User: The target is an acyl carrier protein from Nocardioides sp.

Target sequence: MTDLTVKERIRAILADHAKLGTDATALSDTDDLYSAGMTSHASVTVMLACEDEWDIEFPQQMLKKSTFSSVGAIAEALAELEITDESVAS

Starting minibinder: SEEELKRRIQRGLALLRAGDVSEEEERELARLYEEVRREAERRWEELRRFLESLSPEERRRNREEIKDMLAAALFFEDKADEMERLLEELRRSQ

Structure prediction before any mutation:
Amino acid sequence: MTDLTVKERIRAILADHAKLGTDATALSDTDDLYSAGMTSHASVTVMLACEDEWDIEFPQQMLKKSTFSSVGAIAEALAELEITDESVAS
Amino acid sequence: SEEELKRRIQRGLALLRAGDVSEEEERELARLYEEVRREAERRWEELRRFLESLSPEERRRNREEIKDMLAAALFFEDKADEMERLLEELRRSQ
Repeated sequence: MTDLTVKERIRAILADHAKLGTDATALSDTDDLYSAGMTSHASVTVMLACEDEWDIEFPQQMLKKSTFSSVGAIAEALAELEITDESVAS
Repeated sequence: SEEELKRRIQRGLALLRAGDVSEEEERELARLYEEVRREAERRWEELRRFLESLSPEERRRNREEIKDMLAAALFFEDKADEMERLLEELRRSQ
């Protein structure tokens, strides 16, 4: 059993789906994922994996490039949907 | 066509990355950039209208099409962003 933070879970999703050439755990929260090698197709796969992970649907206004651009941006989008370290079961 | 635009984008980015373009080439690349930005905007608007027309159940049934439309919008926006950055770098290096 692991008690991963939201950002740790985001990094795990990126490791599985983003098709990066580097270790996702080495990314800072602000590193640009497209610059790190994430394709547009991979970014959609990451978004869908996030929806599955937290059983959410990103609203239409979050379907934009900046939402996928970094670990921090994804975490911020999730926080707006009330998915935070405090709101998830520990 | 989309295929033709993608080939023009690939060639244009190669020229911009090389950084040795004439003033005529720079103007042609700036026009290409505007075409790519407009294409990105068109794809985002198309997706927005498509999603607005769907119930939650229809969104699930159309997940593959939504995924493809989203990927296309992101692709053209990413390319437009890269072209914009490289054109600005080129102008500053004169």

Reply: All structures and effects on binding here are computed from a model's assessment of the interface, not measured.

User: What does R48Y, in the binder's second helix, do?

Reply: Predicted affinity is higher, and this variant becomes the baseline. R48 makes a backbone hydrogen bond to target Q60, whereas the tyrosine rests against Q60 and hydrogen bonds to the backbone of target L63. A neutral side chain that can lie along Q60 may suit this spot better than a positive one, especially with target K64 nearby.

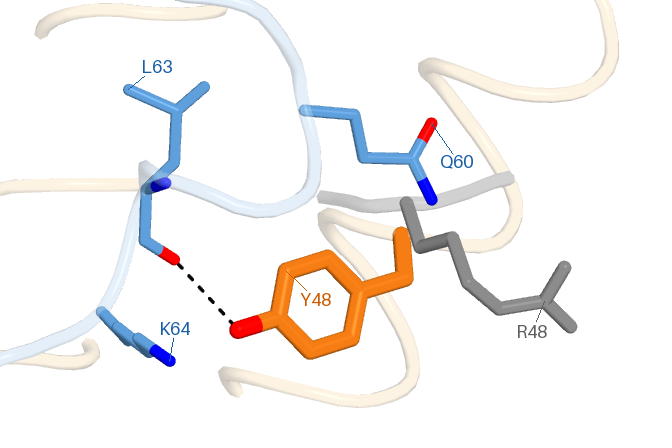
R48Y is shown with target Q60, L63 and K64, with the old side chain gray, the new one orange and target residues blue. The close-ups each come from a single predicted structure, whose polar contacts are dashed; a bond that most other predictions lack is treated as absent in the text.

User: What about E52D, one turn along that helix?

Reply: Predicted affinity is about the same, so E52 stays. The glutamate only grazes target Q60, while the shorter aspartate hydrogen bonds to it. Such bonds compete with water, which may be why this one brings no clear gain.

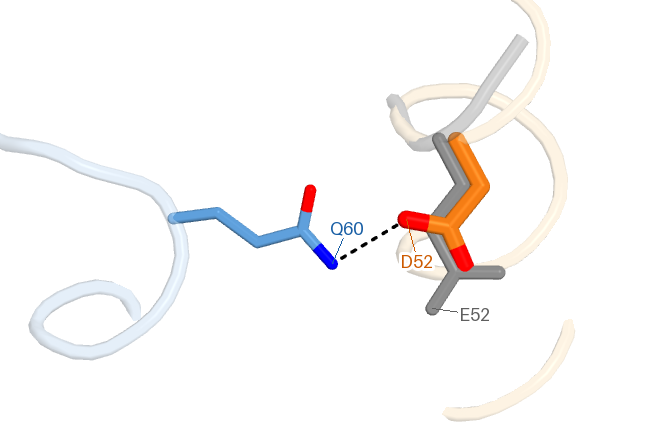
E52D is shown beside target Q60.

User: How does L74I, in the third helix, fare?

Reply: It gives higher predicted affinity and is carried forward. The leucine contacts target S40 and K65, and the isoleucine keeps both while also reaching target Y34. The two side chains are the same size, but isoleucine branches closer to the backbone, a shape that seems to fit this patch better.

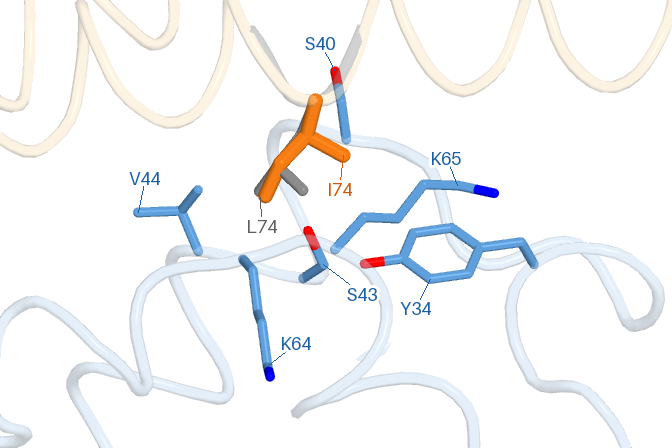
L74I is shown among target Y34, S40, S43, V44, K64 and K65.

User: And R59Y, early in the third helix?

Reply: Predicted affinity is much lower, and the baseline keeps R59. Both arginine and tyrosine hydrogen bond to the backbone of target F58, so the contacts don't explain the drop. Arginine's flexibility or charge may matter beside this loop, which includes the acidic target E57.

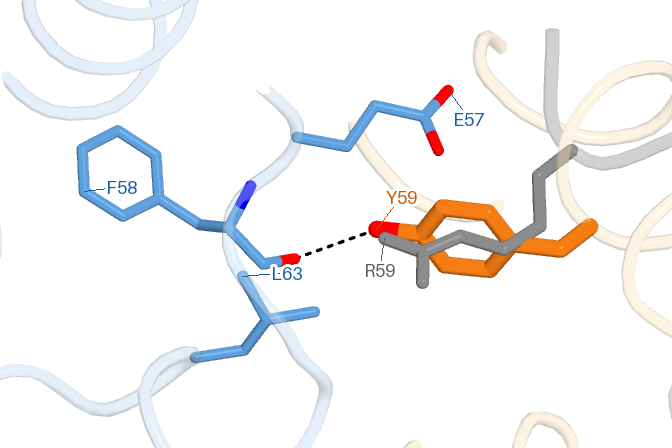
R59Y is shown with target E57, F58 and L63.

User: What happens with E25S, in the second helix?

Reply: There is essentially no change in predicted affinity, and the substitution is not kept. Neither glutamate nor serine makes a lasting contact with the target, consistent with a position outside the interface.

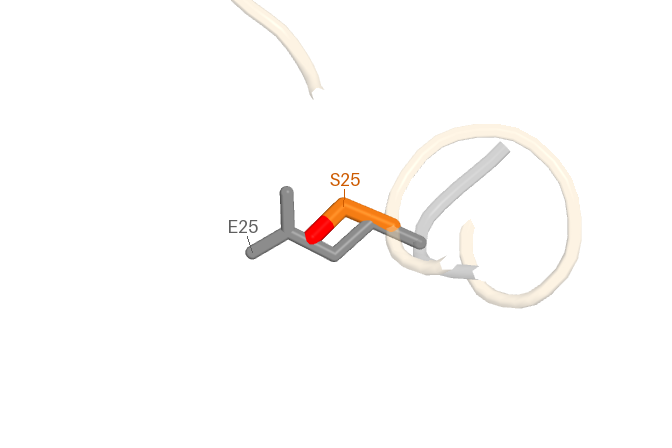
E25S is shown with no target residue close enough to draw.

User: What does R63A do in the third helix?

Reply: Predicted affinity holds about level, and R63 remains in the baseline. The arginine lies against target L48 and forms salt bridges with target E51 and D52, all of which alanine gives up. Those charge pairs may do little more than repay the cost of shedding water and immobilizing a long side chain.

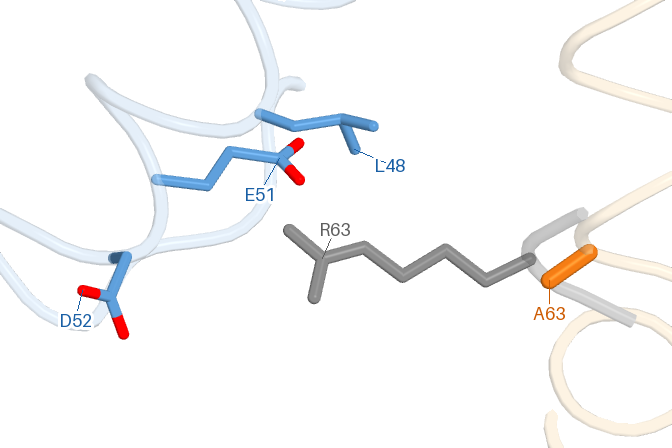
R63A is shown with target L48, E51 and D52.

User: How about L70F, midway along the third helix?

Reply: This variant has lower predicted affinity, so L70 stays. The leucine sits against target V44 and M47. Phenylalanine keeps those contacts and extends to target L63 and F68, while binder R63 loses its salt bridge to target D52. The ring may be too bulky for this hydrophobic site, touching more residues without fitting them better.

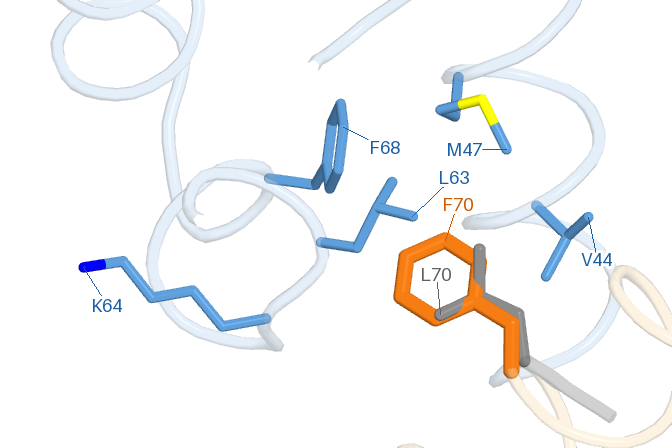
L70F is shown among target V44, M47, L63, K64 and F68.

User: What follows from E77N, farther along the same helix?

Reply: Predicted affinity is far lower, and the variant is set aside. E77 lies against target K65, but the asparagine variant cannot be placed reliably on the target, so its contacts are uncertain. Losing a long, negatively charged side chain beside that lysine is one possible cause.

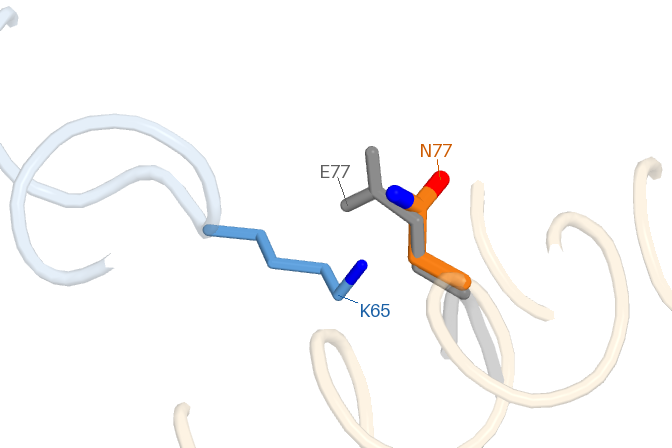
E77N is shown near target K65, with the variant laid onto the earlier design's pose.

User: What if L70A and D78E, both in the third helix, come together?

Reply: The pair gives much lower predicted affinity, and neither is kept. Where binder L70 presses against target V44 and M47, alanine only brushes V44. Binder D78 has a salt bridge with target K65, whereas the longer glutamate touches target Y34 and K65 without forming it. Lost hydrophobic packing, the lost charge pair or both could be responsible.

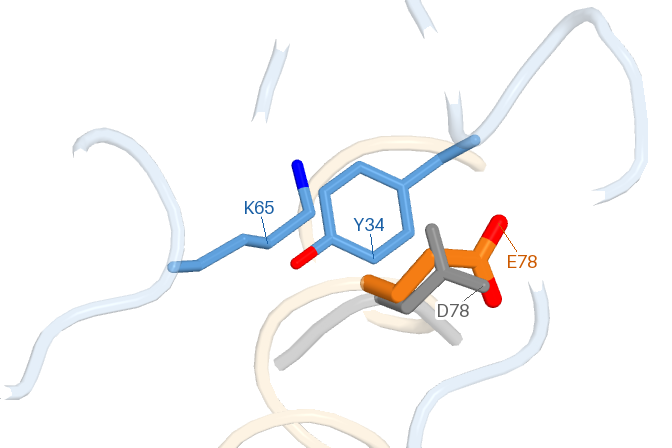
D78E is shown with target Y34 and K65.

User: What about A71S, also in the third helix?

Reply: Predicted affinity hardly moves, so the baseline stands. Alanine and serine both make a backbone hydrogen bond to target S40. That bond doesn't require a particular side chain, and the added hydroxyl finds no new partner.

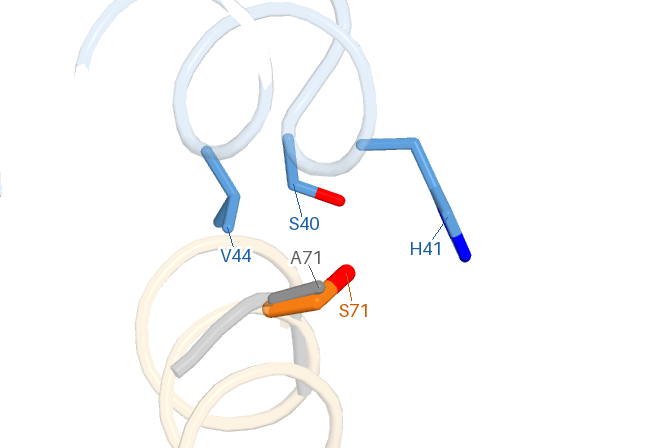
A71S is shown with target S40, H41 and V44.

User: How does D81Y, later in that helix, turn out?

Reply: Predicted affinity is much lower, and D81 is retained. The aspartate forms a salt bridge with target K65, while tyrosine has no stable contact with the target. Binder E77, D78 and D81 all meet this lysine, which suggests that the substitution breaks up a useful acidic cluster.

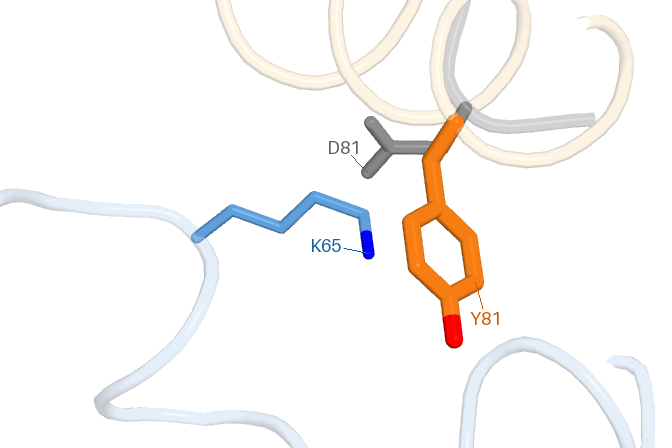
D81Y is shown beside target K65.

User: And F75H, in the third helix?

Reply: The variant is about even with the baseline in predicted affinity and is not adopted. Either ring only skims target S40. Elsewhere, binder A71 gains contact with target H41, while binder R63 loses its packing against target L48 and its salt bridge to D52. Position 75 appears peripheral to the interface.

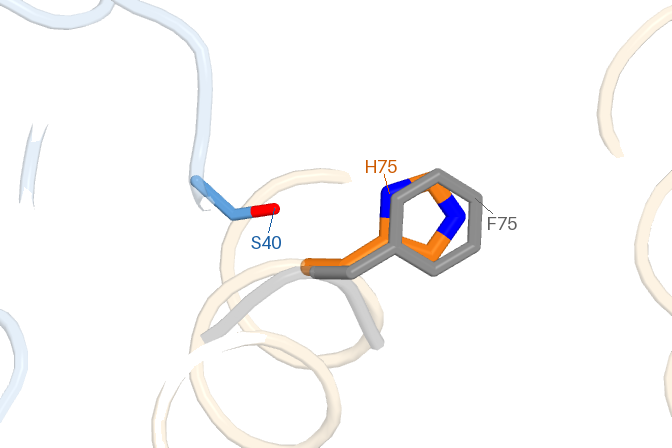
F75H is shown beside target S40.

User: What do R59M and E77D, both in the third helix, do together?

Reply: They leave predicted affinity far lower, so both are dropped. Methionine loses the hydrogen bond from binder R59 to the backbone of target F58 and makes no lasting contact in its place. The aspartate still touches target K65, as E77 does. Binder A71 also gains contact with target H41, and binder R63 loses its salt bridge to target D52. Both substituted positions are sensitive in other variants, so the loss cannot be assigned to either alone.

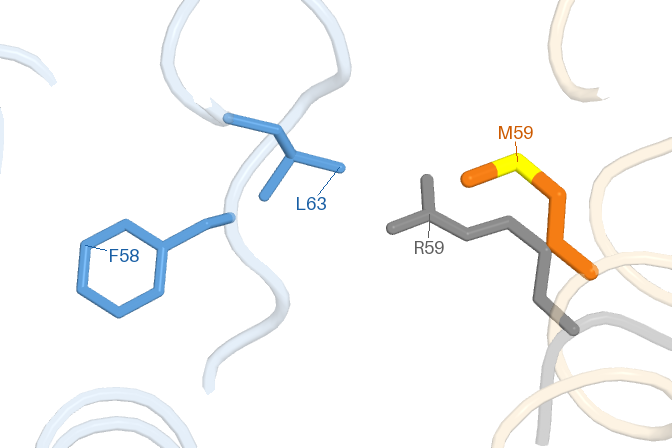
R59M is shown with target F58 and L63.

User: What happens when binder position 74 changes again, with I74S?

Reply: Predicted affinity is much lower, and I74 stays. The small, polar serine loses the isoleucine's contacts with target Y34, S40 and K65, and the binder shifts position. Binder W44 moves from target L63 and K64 to V44, binder Y48 stops packing against target Q60, and binder R59 meets target E51 in a salt bridge. This suggests that hydrophobic bulk at position 74 helps anchor the whole arrangement.

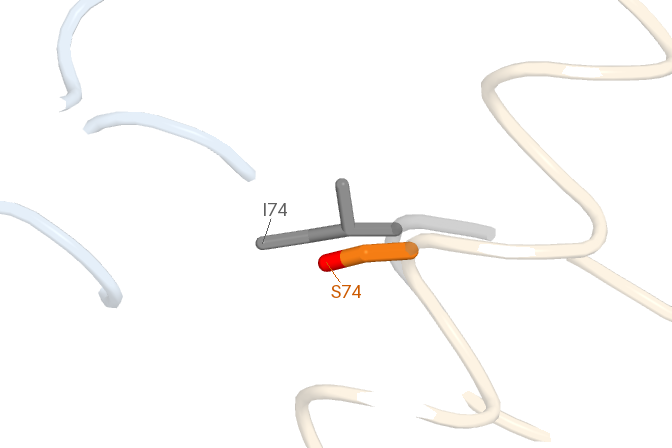
I74S is shown with the old binder laid onto the new pose and no target residue close enough to draw.

User: What does A71I, one turn away, do?

Reply: Predicted affinity is higher, and I71 joins the baseline. It keeps the backbone hydrogen bond to target S40 and adds packing against target S40, H41 and V44, although binder R63 loses contact with target L48 and its salt bridge to E51. Isoleucine probably covers surface that alanine and serine are too small to reach.

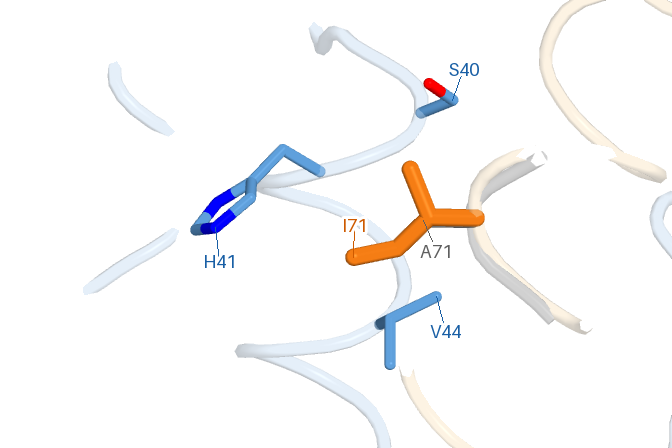
A71I is shown with target S40, H41 and V44.

User: How about W44Y in the second helix with K67A in the third?

Reply: Together they give higher predicted affinity, and both are carried forward. Binder W44 rests on target L63 and K64, while tyrosine keeps the K64 contact and hydrogen bonds to the backbone of target K65. Binder K67 lies across target V44 and L48, which alanine scarcely reaches. Binder R63 also regains its contact with target L48 and its salt bridge to E51, and adds a hydrogen bond to the L48 backbone. The new bonds could help, as could removing a charge from a hydrophobic patch, but neither substitution is tested alone.

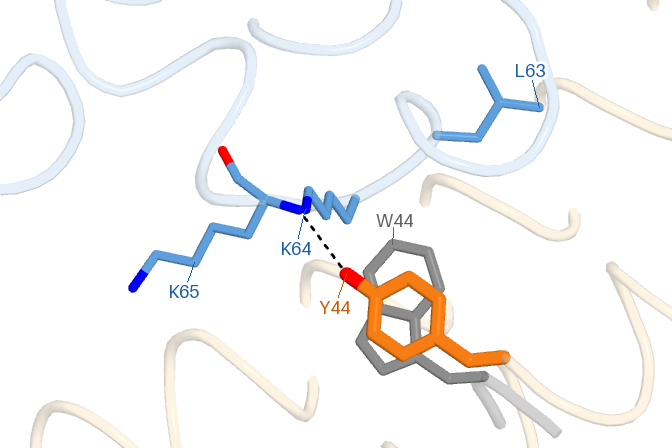
W44Y is shown with target L63, K64 and K65.

User: What does A67V do on that baseline?

Reply: Predicted affinity is essentially unchanged, so A67 stays. Valine packs against target V44 and L48, where alanine makes only glancing contact. However, binder R63 loses its packing and hydrogen bond with target L48, along with its salt bridge to D52. These changes may offset one another, or each may be worth little.

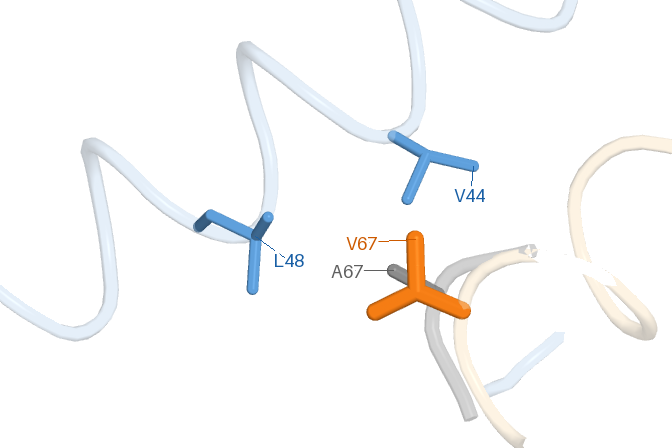
A67V is shown with target V44 and L48.

User: And Y48Q, in the second helix?

Reply: Predicted affinity comes out similar, and the baseline keeps Y48. Glutamine still lies against target Q60 and hydrogen bonds to it, while the tyrosine's bond to the target L63 backbone disappears, as does the bond from binder E52 to Q60. The L63 bond therefore seems replaceable, and what tyrosine and glutamine share is a neutral, polar side chain packed against Q60.

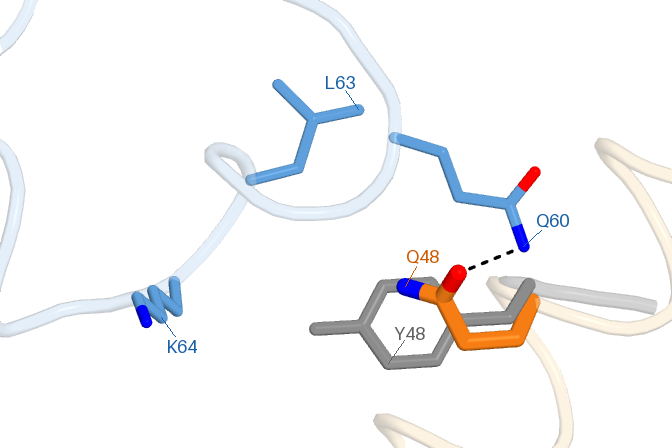
Y48Q is shown with target Q60, L63 and K64.

User: Which design is best overall, and what does this target want from a binder?

Reply: The best design carries W44Y, R48Y, K67A, A71I and L74I. Its predicted affinity is much higher than that of the starting design, and its interface is modelled with confidence.

Final sequence: SEEELKRRIQRGLALLRAGDVSEEEERELARLYEEVRREAERRYEELYRFLESLSPEERRRNREEIADMLIAAIFFEDKADEMERLLEELRRSQ

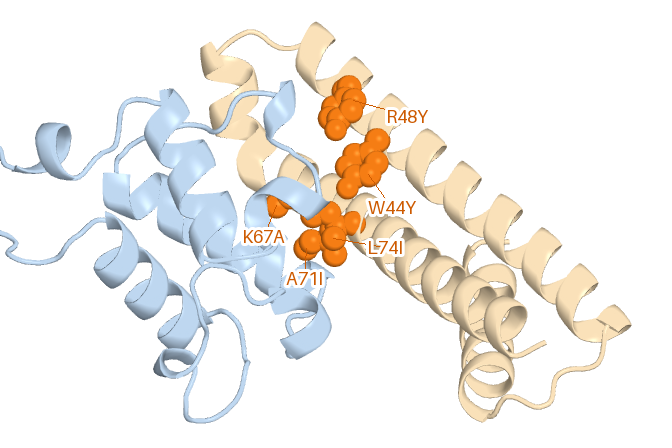
The final complex is shown with the target pale blue, the binder pale orange and the side chains that differ from the start as orange spheres.

The predictions favor a branched, aliphatic center on the binder's third helix. L70 meets target V44, M47 and L63, I71 covers target S40, H41 and V44, and I74 sits against target Y34, S40, K64 and K65. Shape appears to matter, since leucine does better than phenylalanine at 70, and isoleucine does better than alanine at 71 and leucine at 74.

Beside that center, they favor keeping the acidic binder residues E77, D78 and D81 around target K65, and binder R59 at the backbone of target F58. On the second helix, a neutral, polar tyrosine or glutamine at 48 suits target Q60. Binder Y44, which reaches the target K65 backbone, is favored in combination with a small nonpolar residue at 67, either alanine or valine.

Binder positions 25, 52, 63 and 75 tolerate the substitutions tried, even when that removes the salt bridges of R63. The predictions argue against phenylalanine at 70, serine at 74, tyrosine at 59 or 81 and asparagine at 77, and against pairing L70A with D78E or R59M with E77D.